# Nanobody design against a DNA polymerase III epsilon subunit

The target was the epsilon subunit of DNA polymerase III from unclassified Parcubacteria, possibly just one domain of it.

Target sequence: MDFESLKKFNRETIEKMDPIGGLYFIFNDRQEIIFIGKSKNNKKELLKHLNNASNKSGCILKNNPTYFWTGFWLGSESLEDLIEIYNPICNK

Starting nanobody, numbered sequentially along the chain: DVQLVESGGGLVQPGGSLRLSCAASGRPLFHFPTGWFRQAPGKAREFVVAIDWITGPKDAVSLEGRFTISRDNAKNTVYLQINSLRPEDTAVYYCASRKKYSAAGLDDPDELDYWGQGTLVTVSS

In silico complex, binder last:
Amino acid sequence: MDFESLKKFNRETIEKMDPIGGLYFIFNDRQEIIFIGKSKNNKKELLKHLNNASNKSGCILKNNPTYFWTGFWLGSESLEDLIEIYNPICNK
Amino acid sequence: DVQLVESGGGLVQPGGSLRLSCAASGRPLFHFPTGWFRQAPGKAREFVVAIDWITGPKDAVSLEGRFTISRDNAKNTVYLQINSLRPEDTAVYYCASRKKYSAAGLDDPDELDYWGQGTLVTVSS
């Protein structure tokens, strides 16, 4: 599996994304995972979080969101499996 | 409980190669960063190489690419391939991992939570 560098969680970076689907992971400034989501359009969902427009956005915004990663998960784990493994503070 | 057990150390001649193993129990290694460190007598532990599924492998620049990390998820094991061995590579080699996922600071031994007991690599001079 090839990995990319984490992208900065800010409007400038997110507005330049292509509207692709898959998983997204949001990280704080220590690169700890604070939220895992899945969407058909990750750009739209990340913009909703920046605008505090989703039910999890409040938690995300108050937990120092600094980086994100998007991609297709190549392992067998479901979203629920990944939440259980990583236990992100904002998926509770 | 997470336990890490290194194996594969031994006596080798300069220019030789060796593969070390780090077998883990208690959780799948794939989902958390794993690194290799080494400690020569009288020296501090130094970073060798680490792997993380998001950011990929990271190695110490001074080791000139002679150290390659890989993993086998079915065996829950991480490997360190050491090539072109030199006498200064003589050390106890440790694998280490982190309790909580973070890709930051993997080259700092103080940022790692789980440590194996180590395996000795001796390169004859």

All structures and binding effects described here were computed, and it would take experiments to confirm them.

1. The first design, F30L/H31F/Y101W, was predicted to diminish binding. In the starting nanobody, Phe30 lay against the target's Trp73, His31 hydrogen-bonded to its Glu77, and Tyr101 packed on its Phe27, Ile33 and Tyr86. The variant had no reliable pose, so the cause was unclear, and the starting sequence remained the working design.

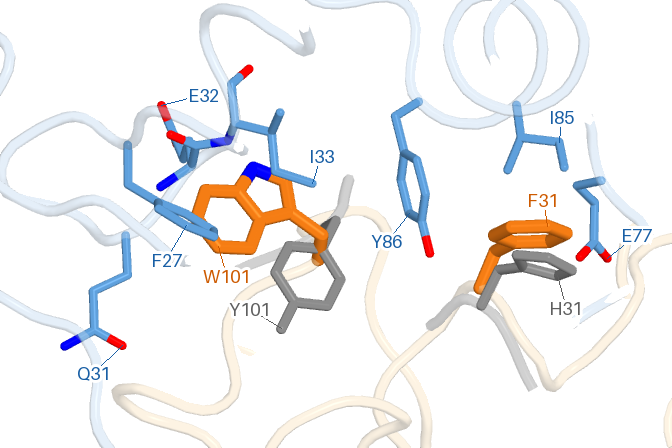
H31F and Y101W laid onto the earlier pose, with old side chains gray, new ones orange and target residues, including Phe27, Glu77 and Tyr86, blue. Dashes in these pictures mark polar contacts in a single prediction; the discussion ignores those that don't recur across predictions.

2. W53P, in CDR2, was predicted to be advantageous and became the working design. Trp53 had packed on the target's Phe25, Trp69, Trp73 and Tyr86, hydrogen-bonding to the last; proline only grazed Trp73 and Tyr86. Although some CDR1 packing was lost, the binder's Ile54 now reached target Phe25 and Trp73, and its Thr55 reached Leu6. The smaller, rigid residue probably let its neighbors settle closer.

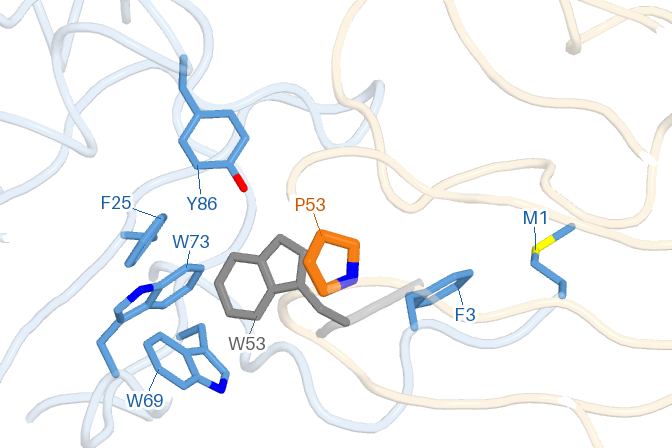
W53P beside target Phe25, Trp69, Trp73 and Tyr86.

3. F30Y/Y101H/S102A brought a large predicted loss. Phe30 had only brushed the target's Glu77, but the CDR3 mutations shrank the ring lying on target Phe27, Ile33 and Tyr86 and removed the hydroxyl bonded to the backbone of target Arg30. Either might have mattered; no dependable pose emerged to tell.

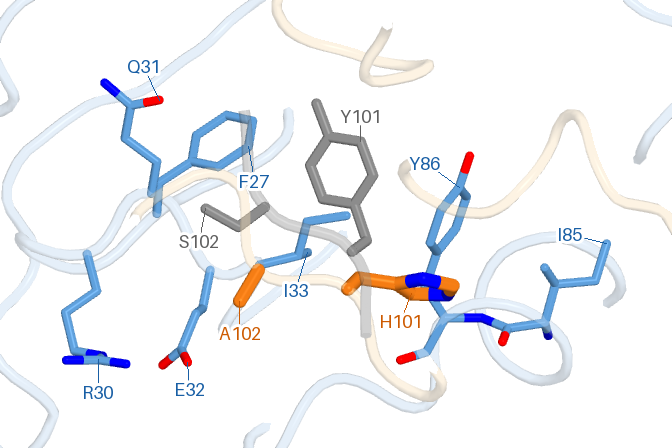
Y101H and S102A near target Phe27, Arg30, Ile33 and Tyr86.

4. A103D/A104L/D107M was predicted to be severely damaging. Both alanines had nestled against the target's Gln31 and made backbone hydrogen bonds with it, whereas Asp107 had no lasting contact. Larger side chains may not have fitted so close to the target, though the variant could not be placed with confidence.

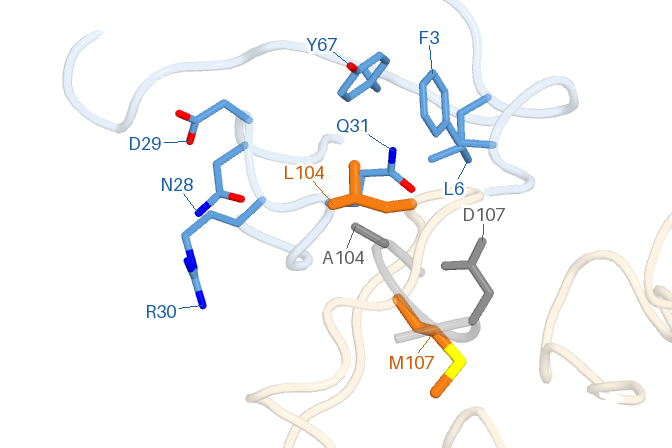
A104L and D107M laid onto the earlier pose, near target Arg30 and Gln31.

5. With F30Y/A103E/A104S, predicted binding fell sharply. Besides adding a hydroxyl to the binder's Phe30, this design replaced the same alanines beside target Gln31 with a charged and a polar residue. It too lacked a credible pose, consistent with a preference for alanine there but not isolating one.

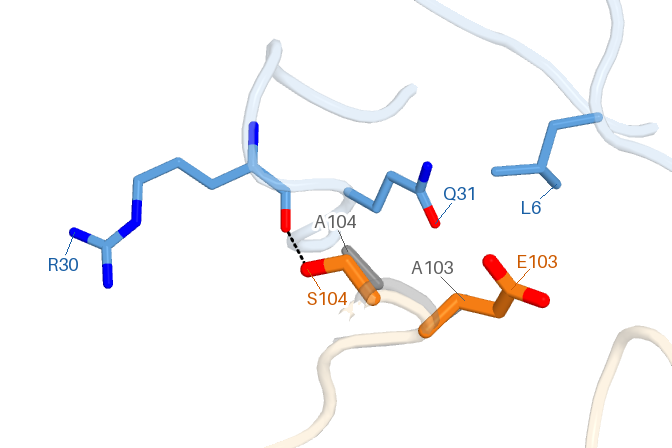
A103E and A104S beside target Arg30 and Gln31.

6. T55R/Y101R/S102D was predicted to diminish binding greatly. It put charges where Thr55 had touched the target's Leu6 and Tyr101 had covered a largely hydrophobic patch. Aspartate also could not normally donate a hydrogen bond as Ser102 could to the target's Arg30 backbone. With no trustworthy pose, these remained possible explanations.

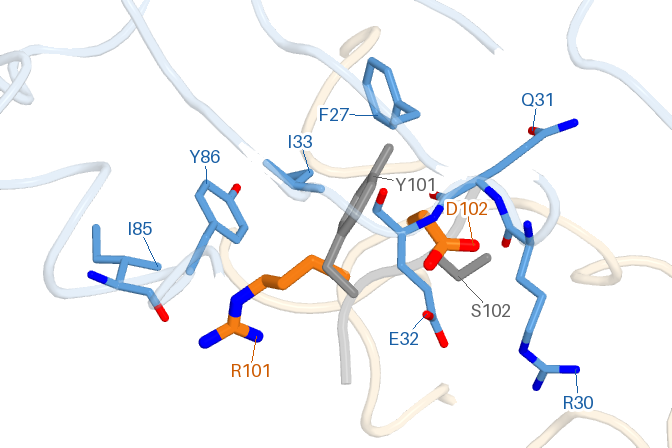
Y101R and S102D laid onto the earlier pose, near target Phe27, Arg30, Ile33 and Tyr86.

7. P28K/H31F/L112Y gave a predicted gain and was carried forward. Phe31 gave up histidine's hydrogen bond to the target's Glu77 but packed on Trp73 and Glu77, keeping the contacts with Ile85 and Tyr86. The binder's Ile54 lost touch with Trp73. Positions 28 and 112 made no steady target contact before or after, and the gain could not be assigned to any one mutation.

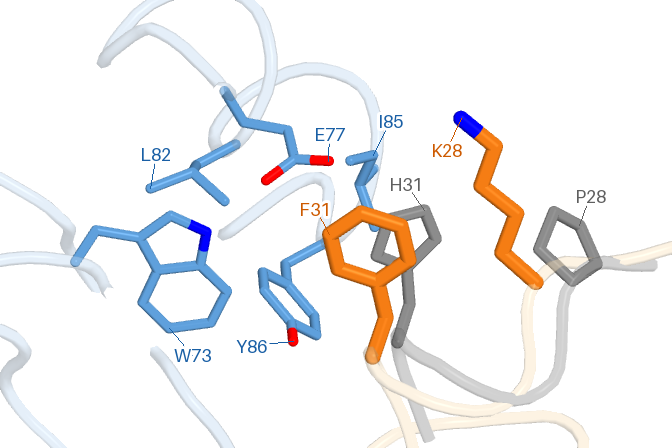
H31F and P28K, with target Trp73, Glu77, Ile85 and Tyr86.

8. T55V was predicted to be tolerated, with no real change, and was not kept. Valine, similar in shape to threonine, still packed on the target's Leu6, suggesting that the hydroxyl mattered little at this stage. The binder's Pro57 slipped off target Phe3, and its Tyr101 off Phe27, without evident cost.

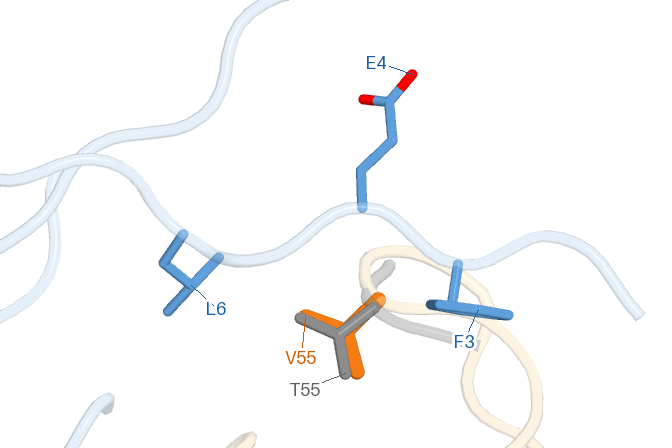
T55V next to target Phe3, Glu4 and Leu6.

9. S102R left predicted binding about the same, so serine stayed. Arginine preserved the hydrogen bond to the target's Arg30 backbone and added packing on Arg30 and Glu32. It also brought its positive charge close to that of Arg30, which may have canceled the benefit.

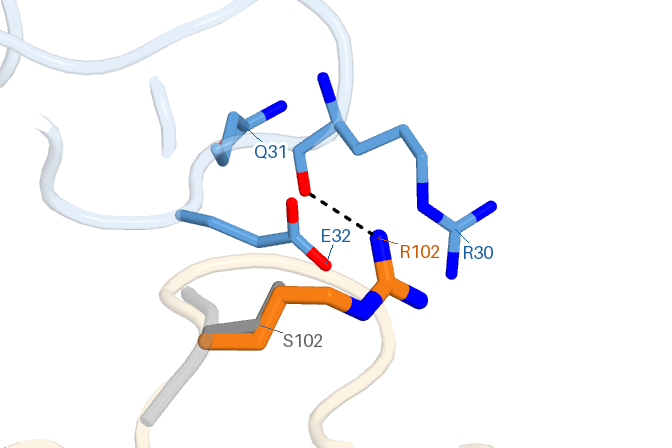
S102R alongside target Arg30, Gln31 and Glu32.

10. For F31V/P53L/I54V, the predicted loss was large. The design removed the ring lying among target Trp73, Glu77, Ile85 and Tyr86, exchanged the lightly touching proline for a bulkier, more flexible residue, and shortened the side chain resting on target Phe25, Phe27 and Trp69. No convincing pose was found, and the effects could not be separated.

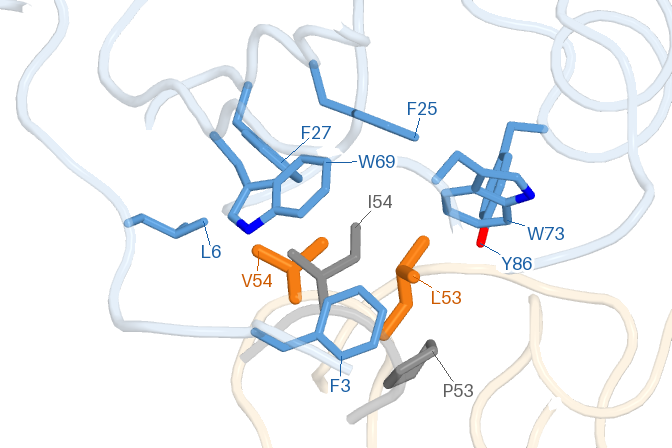
I54V and P53L among target Phe25, Phe27, Trp69 and Trp73.

11. F31H/G56K/P57T was predicted to boost binding greatly and became the working design. The restored His31 recovered its hydrogen bond to the target's Glu77. Where Gly56 and Pro57 had only touched target Phe3, Lys56 packed on Glu4 and Thr57 formed a backbone-to-backbone hydrogen bond with Phe3. Unlike proline, threonine has a backbone NH, which may have helped CDR2 pair with the target's N-terminal segment. The binder's Phe30, Pro53 and Thr55 also gained packing on Gly75, Trp73 and Phe3, respectively.

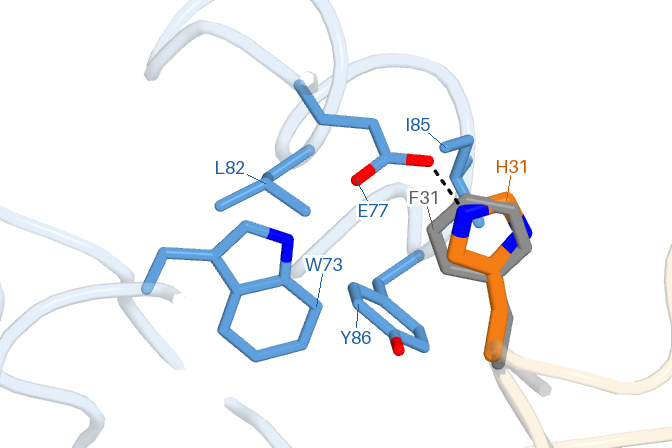
F31H among target Trp73, Glu77, Ile85 and Tyr86.

12. H31F/P53W/E111K was predicted to be highly damaging. Phe31 lost the hydrogen bond to target Glu77, while Trp53 spread over Phe25, Trp69 and Trp73 and bonded to Tyr86; position 111 made no steady contact either way. The pose shifted, and the binder's Ile54 left target Phe25 while gaining a backbone bond to Ser5. Its Thr55 lost a backbone bond with Glu4, and its Phe30 left Gly75.

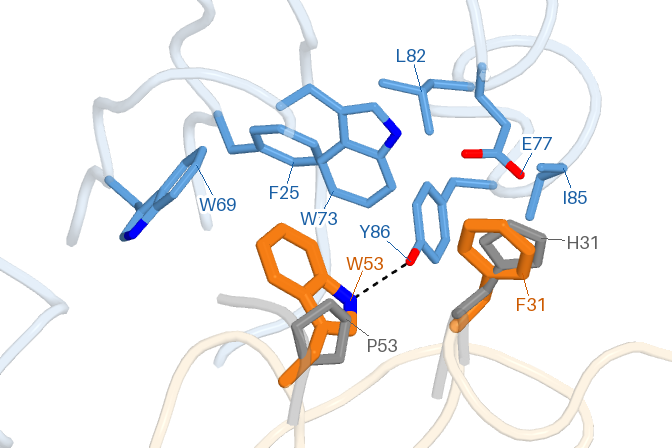
H31F and P53W with target Phe25, Trp69, Trp73, Glu77 and Tyr86.

13. A large predicted loss followed T55I/Y101R/A104L. Thr55 had been fitted against the target's Phe3, Glu4 and Leu6, Tyr101 against its hydrophobic patch, and Ala104 against its Gln31. The new pose was too uncertain to interpret, though Y101R and A104L had each appeared in an earlier design with a large predicted loss.

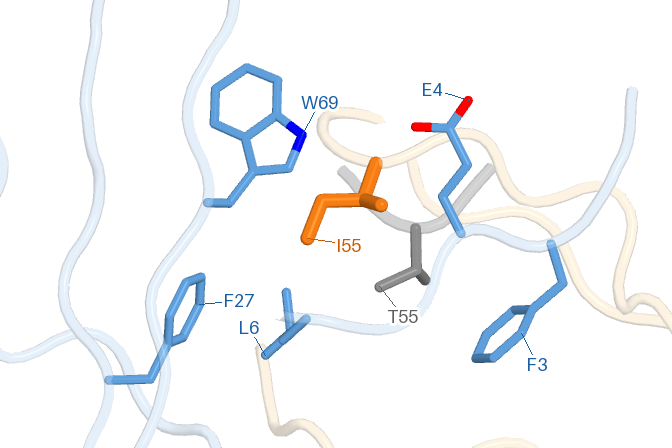
T55I laid onto the earlier pose, near target Phe3, Glu4 and Leu6.

14. F30Q/T57I/A104T was predicted to diminish binding substantially. Gln30 traded phenylalanine's packing on target Trp73 and Gly75 for a hydrogen bond to Glu77. Ile57 lost the backbone bond with target Phe3, and Thr104 only skimmed Gln31 and nearby residues. The binder's Thr55 and Lys56 also let go of target Glu4, so loosening of CDR2 probably contributed.

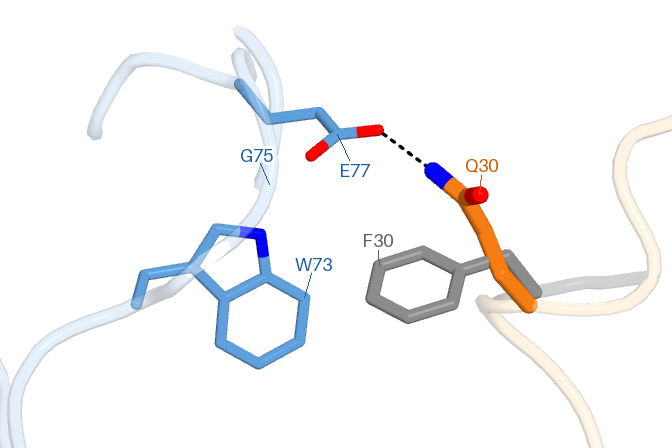
F30Q near target Trp73, Gly75 and Glu77.

15. P53W alone produced a large predicted loss. Proline had rested on the target's Trp73; tryptophan instead packed on Phe25, Phe27 and Trp69, the patch used by the binder's Ile54. Ile54 lost Phe25, while the binder's Thr55 lost Phe3 and its Phe30 lost Gly75. As design 2 had suggested, the large ring seemed to make its contacts at its neighbors' expense.

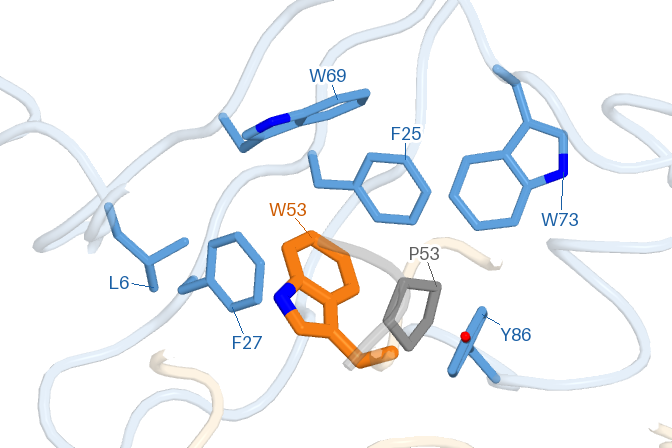
P53W against target Phe25, Phe27, Trp69 and Trp73.

16. I54Y/T55P/Y101D was predicted to be very damaging. Tyrosine may have crowded the aromatic patch that held Ile54, proline removed the backbone NH where Thr55 had paired with target Glu4, and aspartate put a charge in place of Tyr101's ring. No reliable pose was available to distinguish these possibilities.

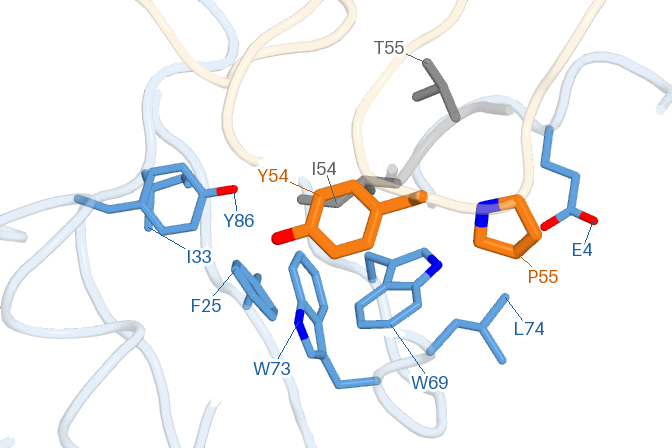
I54Y and T55P laid onto the earlier pose, near target Glu4, Phe25 and Trp69.

17. On its own, H31F was predicted to diminish binding markedly. Phenylalanine kept histidine's packing and added target Trp73, but could not hydrogen-bond to Glu77, and the binder's Phe30 lost Gly75. In this background, extra packing apparently could not replace the polar bond. The gain in design 7 may therefore have come from the accompanying mutations, or depended on the earlier CDR2.

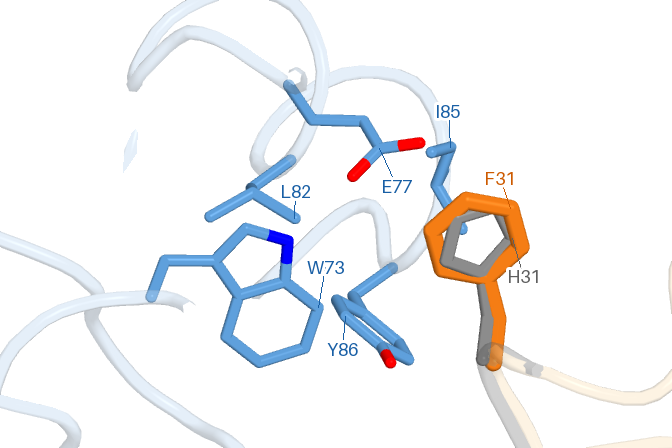
H31F beside target Trp73, Glu77, Ile85 and Tyr86.

18. H31Q also gave a large predicted loss. Glutamine retained the hydrogen bond to target Glu77, the backbone bond to Tyr86 and the contact with Ile85, but no longer packed on Glu77 or Tyr86. Taken with design 17, this suggested that the site wanted both a ring and a hydrogen-bond donor, which histidine combines.

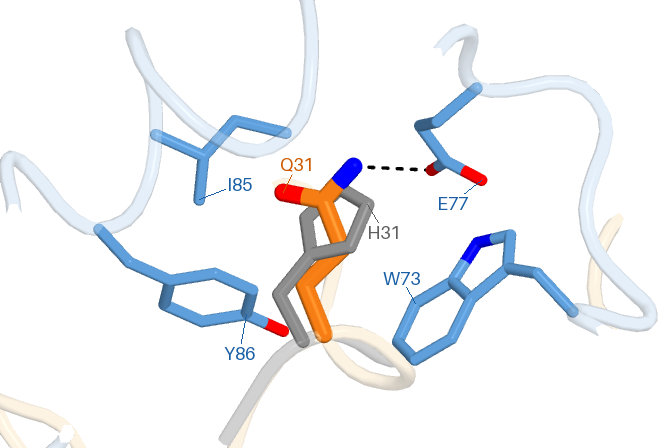
H31Q with target Glu77, Ile85 and Tyr86.

The best design overall was design 11, with a confidently modeled interface and a large predicted gain over the start. It carried P28K/W53P/G56K/P57T/L112Y, with histidine back at position 31.

Final sequence: DVQLVESGGGLVQPGGSLRLSCAASGRKLFHFPTGWFRQAPGKAREFVVAIDPITKTKDAVSLEGRFTISRDNAKNTVYLQINSLRPEDTAVYYCASRKKYSAAGLDDPDEYDYWGQGTLVTVSS

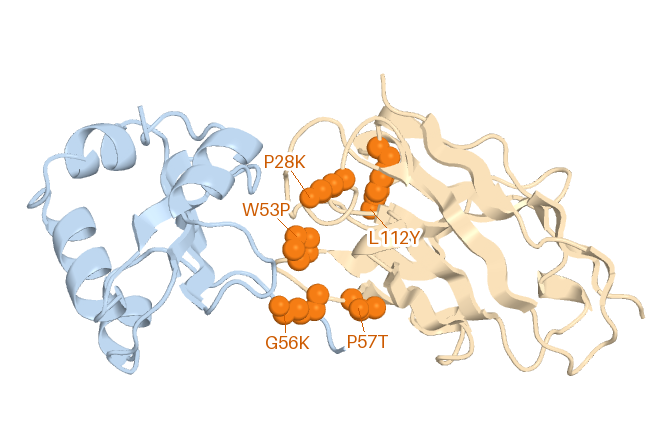
The whole final complex, with the target pale blue, the binder pale orange and side chains that differ from the start as orange spheres.

For this target, the predictions most clearly favored histidine at binder position 31, bonding to target Glu77 and packing on Ile85 and Tyr86, and a compact proline at 53, leaving target Phe25, Phe27 and Trp69 to the binder's Ile54. They also favored a CDR2 whose Thr55, Lys56 and Thr57 lay along target Phe3 and Glu4, held by backbone hydrogen bonds.

On evidence from combined mutations only, they favored aromatic Phe30 against target Trp73 and Gly75, Tyr101 over target Phe27, Ile33 and Tyr86, and small alanines at 103 and 104 beside target Gln31. Either serine or arginine at 102 could bond to the target's Arg30 backbone.

The predictions argued against tryptophan at 53, against phenylalanine or glutamine at 31 in the final background and, less directly, against charge at 101 or larger side chains at 103 and 104.